Interviewer: Which surface of the target does this binder cover?

Designer: Mainly an exposed strand of the microsporidian small ribosomal subunit protein eS7. The minibinder's first strand pairs with it through backbone hydrogen bonds, and its second helix lies alongside. Every structure and outcome here is a computed prediction, with nothing measured experimentally.

Interviewer: The target sequence is: MSTQTEAEMSIAGIIRKHAKDISAPPEVFDKISIQIIICDGGEKIMVVKVPRSILHGVQMNYSNIIKAAKQQFHDYYIMFVRNFEAEGGGKTMTKRKAKEVEEVWLANACFPFLLTGTRTDVRGVDDMVVNVLLERRTSLSRAEMDAIGAALHGLLGKNYIVDVNHHTKN

The starting binder is: MIEIEYEYDKKNRIYYVYVLVDSDDYPGLIIEYPYPRFQDLLDNFGWMLDDAKSKLNDETYNKARKLMLKLYDTVS

Structure prediction before any mutation:
Amino acid sequence: MSTQTEAEMSIAGIIRKHAKDISAPPEVFDKISIQIIICDGGEKIMVVKVPRSILHGVQMNYSNIIKAAKQQFHDYYIMFVRNFEAEGGGKTMTKRKAKEVEEVWLANACFPFLLTGTRTDVRGVDDMVVNVLLERRTSLSRAEMDAIGAALHGLLGKNYIVDVNHHTKN
Amino acid sequence: MIEIEYEYDKKNRIYYVYVLVDSDDYPGLIIEYPYPRFQDLLDNFGWMLDDAKSKLNDETYNKARKLMLKLYDTVS
């Protein structure tokens, strides 16, 4: 018995079809959930939250999965992140756990591109930005990088600017 | 103008805090605090405040201190 939406079931089916090398029990795919983020300009982001046990398999089959997913959900920018909610209930959120969630989601949101570092700029009490710095060979457009930043804001609540890492501070 | 930057260089595994000042008294001043572990940064935050105080006049330090404490509350 599934409590998933139609979109969640469709994405789970796409993952199972295109990542048959995942050796997880079928009920793990029932724990896939979707968060939709709508940007100020109307752009739509589909954040697919995937159980830890299958996330690596999704990443290894990313090209096939994303191609199939975009055929059905063509108006969405789509990303796959770890579903921490599926990993246990009733746990208190420590600062250490919150930092772990942030680090993992930063990396997941930037996949398949390498996160090379972050820089938090504090210009005032209410003026903070986290720069998410990607490897120089990143081929994302400004719009795609802005979508990642908007997704991270929706997931984590901080202001993120995604950009390519140019060089050290000189 | 005063800005505090916190940066993690993942390649070299170094955590940085920068105090950036660009004013008539301090045109283009950069103070850099590198740490090999995040916990070292937290443990030495008070020292960084003392060091910044020793390098800046009272007006500039008071502004920088507020931003450094905001950073500490955010990352700790």

In the binder's first strand, I4 hydrogen-bonds backbone to backbone with target V122. Is predicted binding better after I4→V, or not?

Designer: Not. It's predicted to be worse, and the binder has no reliable placement. Valine offers the same backbone, so isoleucine's extra carbon may help support the strand.

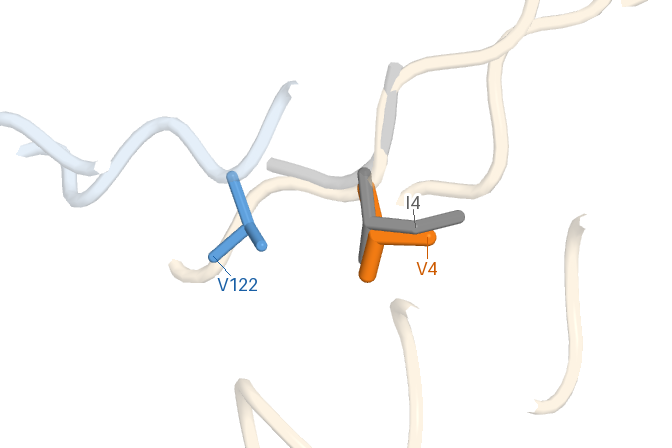
I4→V beside target V122, with the old side chain gray, the new one orange and target residues blue. In every panel, a dashed line is a polar contact in that particular model; the text goes by what most predictions agree on, which may be fewer bonds.

Interviewer: Binder D9, in that strand, grazes target T116, while L67, in the second helix, rests against V122, R123 and G124. Statement: D9→E/L67→I would impair modelled recognition. True?

Designer: True, recognition is predicted to suffer. The placement is uncertain. Isoleucine's branching near the backbone may fit the helix poorly, but either edit could be responsible.

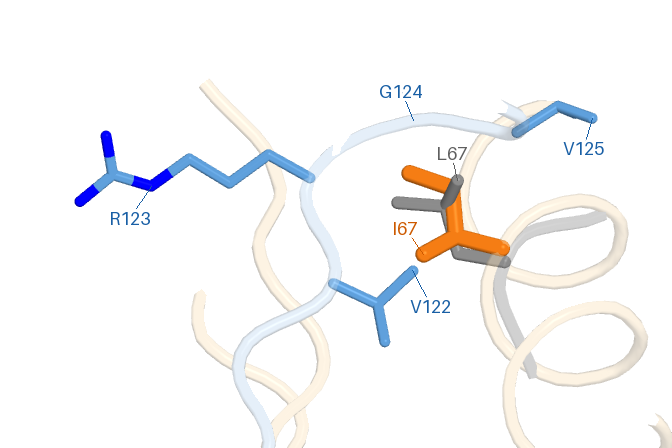
L67→I with target V122, R123, G124 and V125.

Interviewer: Quick sanity check on I4→T, again at the backbone partner of target V122: gain, loss, or wash?

Designer: A predicted loss, with no dependable binding arrangement. Threonine and valine are both smaller than isoleucine, so lost bulk could explain both candidates.

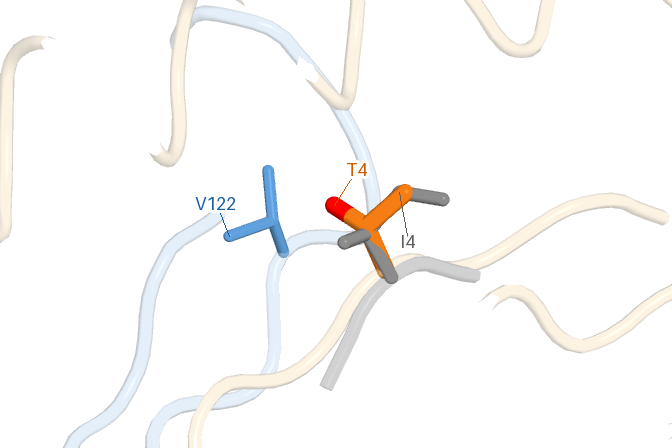
I4→T laid onto the earlier design's pose, beside target V122.

Interviewer: Binder E7 leans on target R119, and Y18, in the second strand, on target K169. Could you tell me whether E7→D/Y18→F improves predicted affinity?

Designer: No, predicted affinity drops, so the starting binder remains the incumbent, our best so far. The new contacts are uncertain. Aspartate's shorter reach or the missing tyrosine hydroxyl might matter.

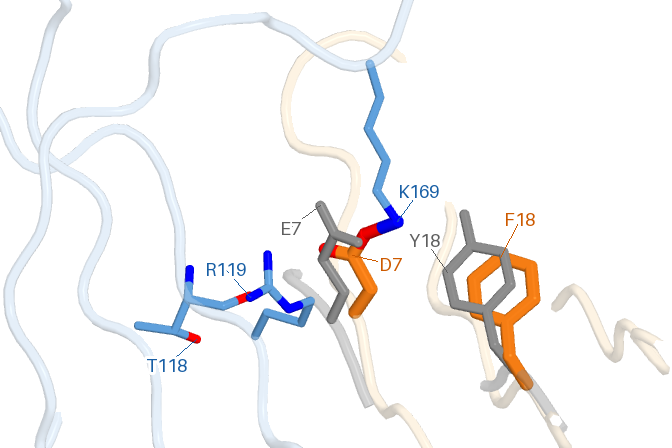
E7→D/Y18→F with target T118, R119 and K169.

Interviewer: Binder E5 touches target R119 and forms a salt bridge with K169, but sits near the similarly negative D121. Binder Y8 pairs with target T118's backbone. Is modelled binding better after E5→R/Y8→K, or not?

Designer: Better, yes, by a large predicted margin, and both edits carry forward. R5 forms a salt bridge with target D121, though it lies near the positive R119. K8 keeps the backbone bond and adds a salt bridge to E103 in a target helix. Matching these acidic residues probably helps, but I can't divide the credit.

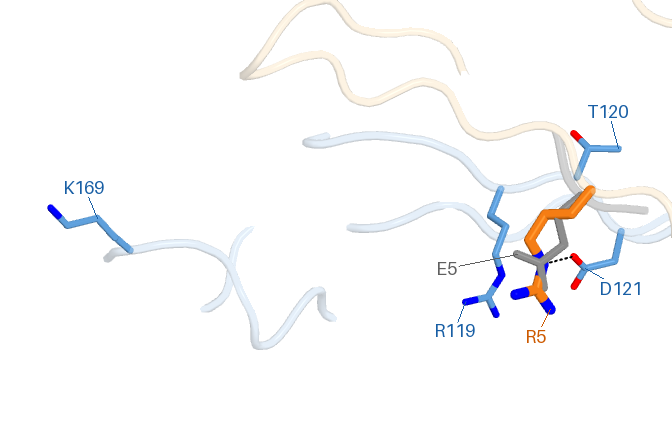
E5→R with target R119, T120, D121 and K169.

Interviewer: Binder E3, early in the first strand, lies against target D121 and R123, sharing the former's charge and forming a salt bridge with the latter. Statement: E3→I would impair modelled recognition. True?

Designer: Not true; predicted recognition improves greatly, making this the incumbent. I3 still rests against both residues, and binder V75 gains a backbone hydrogen bond to target K99. Removing repulsion while supplying a hydrophobic residue suited to strands apparently outweighs the lost salt bridge.

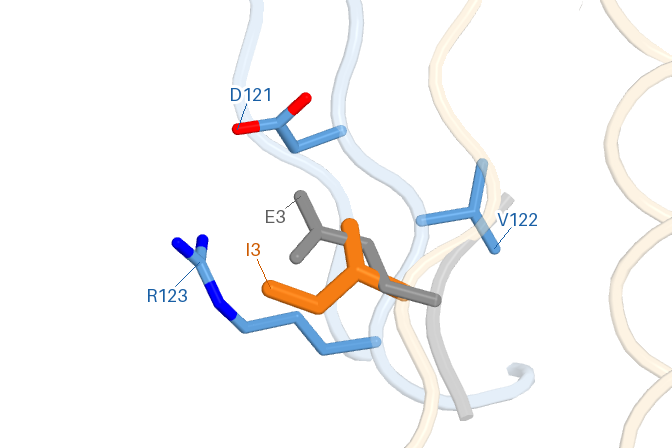
E3→I with target D121, V122 and R123.

Interviewer: Binder R5 touches target R119 and bridges to D121, while V75, in the second helix, has that bond to K99. Quick check on R5→Q/V75→I: gain, loss, or wash?

Designer: A predicted wash, so the incumbent stays. Q5 hydrogen-bonds to target D121, plausibly replacing the salt bridge. I75 keeps the K99 bond, which uses the binder's backbone.

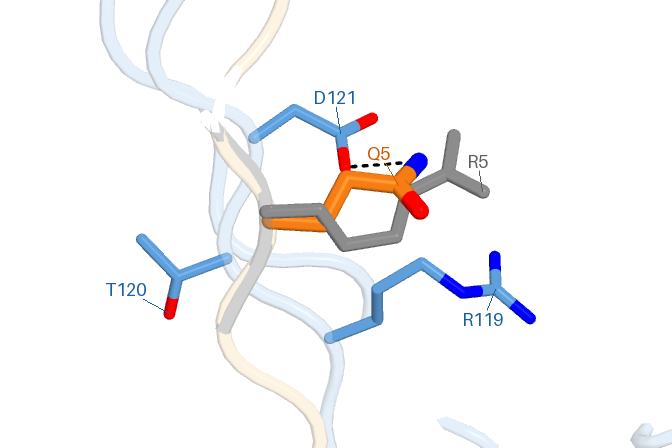
R5→Q with target R119, T120 and D121.

Interviewer: Could you tell me whether R5→Q alone, replacing that salt bridge partner of target D121, improves predicted affinity?

Designer: No, predicted affinity is steady, and R5 stays. Glutamine again hydrogen-bonds to target D121 and touches R119. A neutral donor seems to serve about as well as a positive charge, perhaps because it also avoids repelling R119.

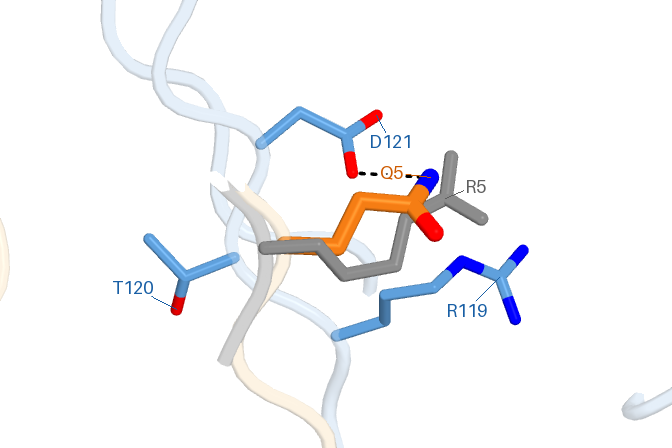
R5→Q on its own, beside target R119, T120 and D121.

Interviewer: Binder I2 only brushes target V122 and R123, and R5 lies across R119 and D121. Is modelled binding better after I2→Q/R5→E, or not?

Designer: Not. It's predicted to be far worse. Q2 meets target R123, and the binder shifts: I3 replaces I4 as the backbone partner of target V122, and E5 pairs with T120. Repulsion from D121 may encourage this slip, though the edit at position 2 could contribute.

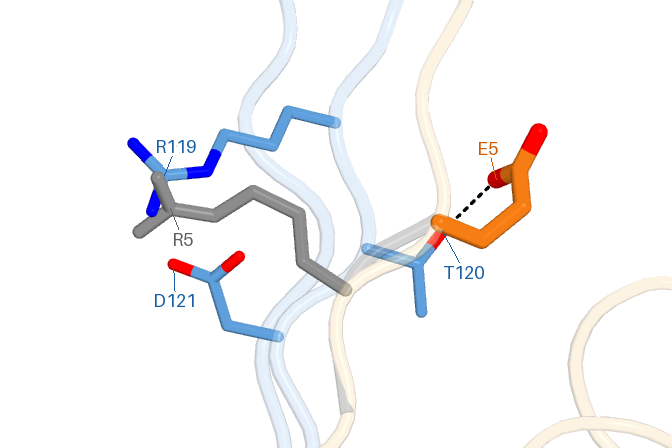
R5→E with target R119, T120 and D121.

Interviewer: Binder R5 and K8 form salt bridges with target D121 and E103, respectively. Statement: R5→E/K8→Y would impair modelled recognition. True?

Designer: True, predicted recognition falls sharply. Both bridges disappear. E5 regains its bridge to target K169 but sits by D121 again, and Y8 hardly reaches T118. The K169 bridge seems to be poor compensation.

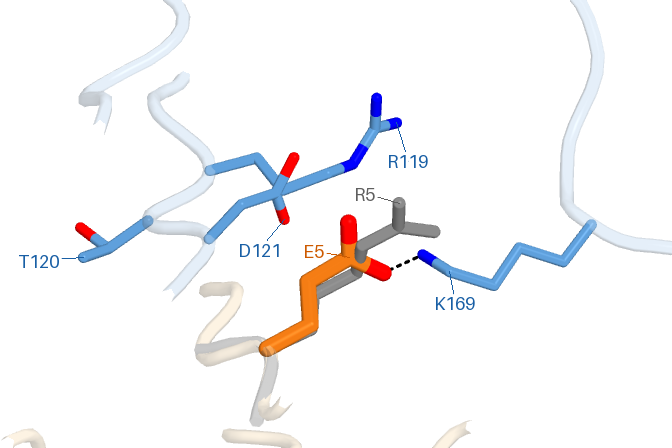
R5→E with target R119, T120, D121 and K169.

Interviewer: Binder I4 pairs with target V122, and L67 covers V122 through G124. Quick check on I4→H/L67→W: gain, loss, or wash?

Designer: A large predicted loss, leaving no trustworthy placement. A polar ring and a bulky one may disrupt the hydrophobic packing around target V122, but there are no reliable contacts to confirm that.

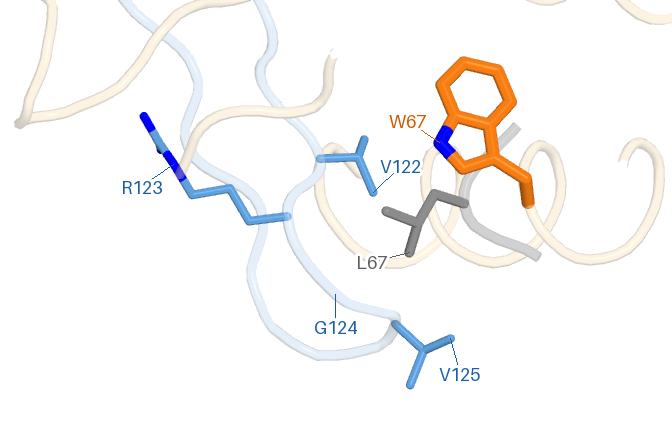
L67→W laid onto the earlier design's pose, with target V122, R123, G124 and V125.

Interviewer: In the incumbent, E7 forms a salt bridge with target R119, while K8 bridges to E103 and pairs with T118. I'd be obliged to know whether E7→N/K8→F improves predicted affinity.

Designer: No, predicted affinity drops steeply. N7 hydrogen-bonds to target K169's backbone, F8 only skims G117 and T118, and binder K10 loses its backbone bond to target T116. Losing both salt bridges and some strand pairing probably outweighs new contacts with target N170.

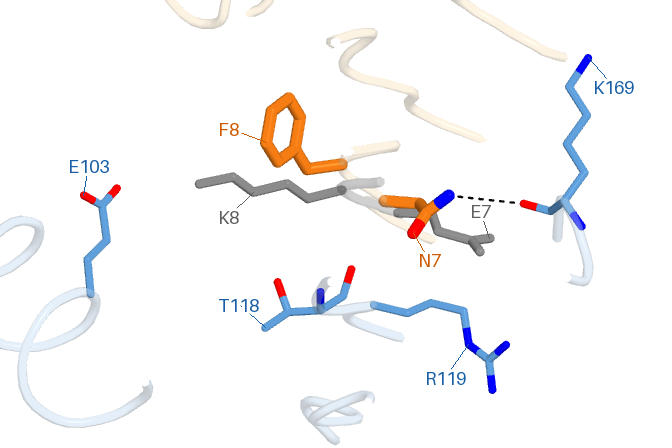
E7→N/K8→F with target E103, T118, R119 and K169.

Interviewer: Binder I3 rests on target D121 and R123, and R5 on R119 and D121. Is modelled binding better after I3→G/R5→Y, or not?

Designer: Not. The prediction is far worse, without a settled arrangement. Glycine removes a side chain and tends to loosen strands, while tyrosine cannot form a salt bridge. Either could contribute.

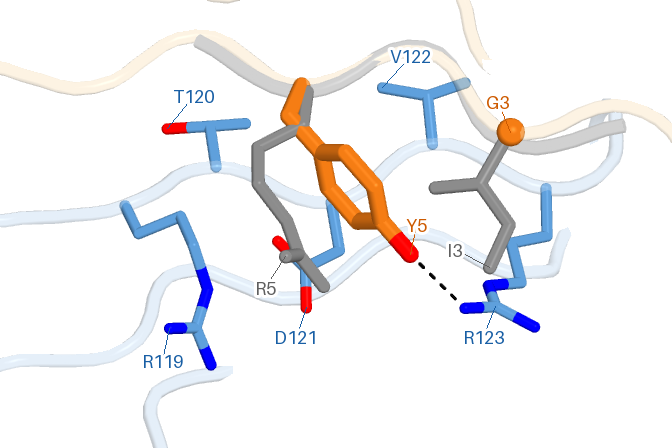
I3→G/R5→Y with target R119 through R123.

Interviewer: Binder I4 bonds to target V122's backbone, and L71, in the second helix, presses against the same valine. Statement: I4→M/L71→Y would impair modelled recognition. True?

Designer: True, predicted recognition is impaired. M4 keeps the backbone bond and adds contact with target V122, but Y71 sits against T120 instead, and binder V75 loses its bond to target K99. The new side chains may nudge the helix out of position.

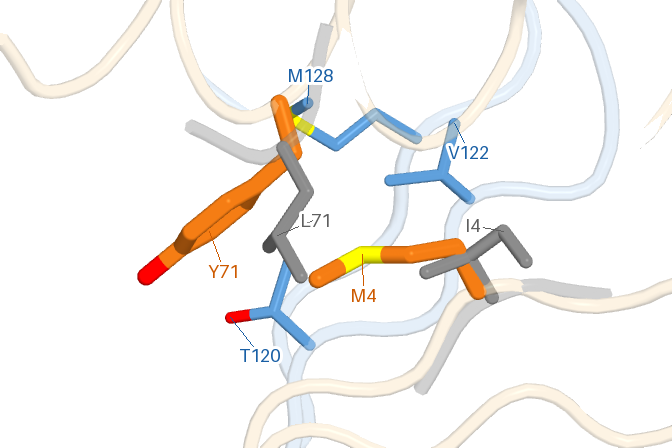
I4→M/L71→Y with target T120, V122 and M128.

Interviewer: Binder K11, in a loop, makes faint contact with target T116, and K70, in the second helix, lies against V122. Quick check on K11→V/K70→I: gain, loss, or wash?

Designer: A predicted gain, and this candidate becomes the incumbent. V11 settles against target T116, I70 touches both V122 and V125, and binder K10 gains contact with target G117. Added nonpolar packing at both ends of the target strand is the likely reason, though neither edit is isolated.

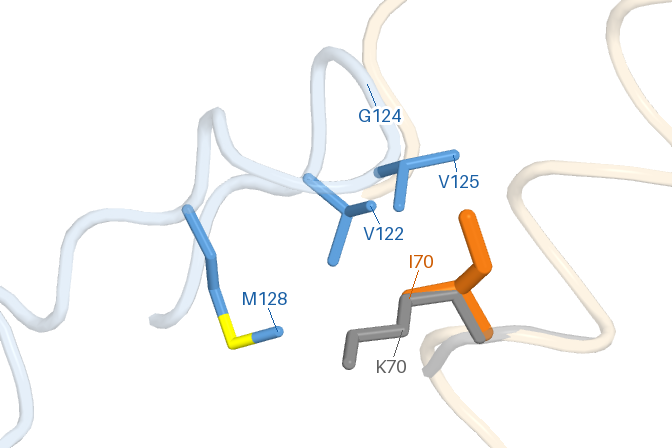
K70→I with target V122, G124, V125 and M128.

Interviewer: Binder F38, in the first helix, now just grazes target K99. Could you tell me whether F38→I improves predicted affinity?

Designer: No, predicted affinity is steady, so F38 stays. I38 makes no consistent target contact, suggesting there is little to lose here.

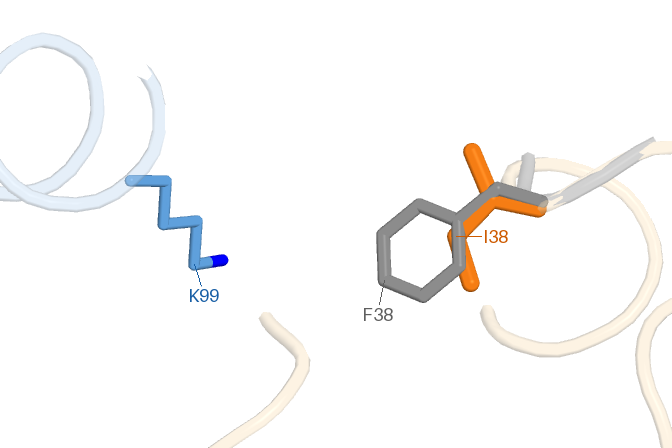
F38→I with target K99.

Interviewer: Binder K10, in the loop, lies along target L115, T116 and G117 and bonds to T116's backbone. Is modelled binding better after K10→Y, or not?

Designer: Not better; essentially unchanged in the prediction, so K10 stays. Tyrosine preserves all those contacts, which suggests that they don't depend on lysine's charge.

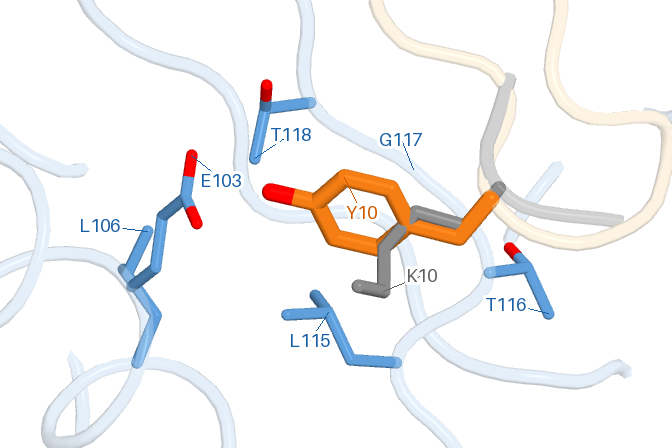
K10→Y with target E103, L106 and L115 through T118.

Interviewer: Which candidate is best overall?

Designer: The one carrying E3→I/E5→R/Y8→K/K11→V/K70→I. It is predicted to bind far better than the start, with a confidently modelled interface.

Its sequence is: MIIIRYEKDKVNRIYYVYVLVDSDDYPGLIIEYPYPRFQDLLDNFGWMLDDAKSKLNDETYNKARKLMLILYDTVS

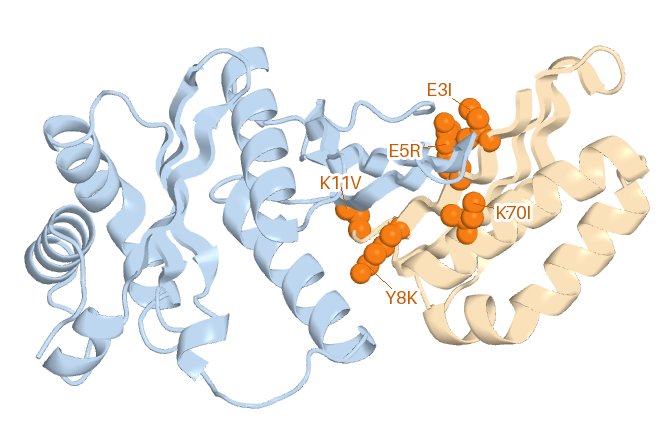
The whole final complex, with the target pale blue, the binder pale orange and side chains that differ from the start as orange spheres.

Interviewer: What does this target want from a binder?

Designer: The predictions favor a strand held in register, with binder positions 4, 6, 8 and 10 bonding to the backbones of target V122, T120, T118 and T116. Along it, they favor isoleucine at 3 and 4, arginine or glutamine at 5 facing target D121, glutamate at 7 facing R119, and lysine at 8 reaching E103.

They also favor aliphatic side chains at both ends: binder V11 against target T116, and binder L67, I70 and L71 around target V122. Those preferences, like the ones at 7 and 8, rest on paired edits. Positions 10, 38 and 75 tolerate the replacements tried.

The predictions argue against acidic residues beside target D121, smaller side chains at binder position 4, and combinations that put glycine at 3 or aromatic rings at 8, 67 or 71.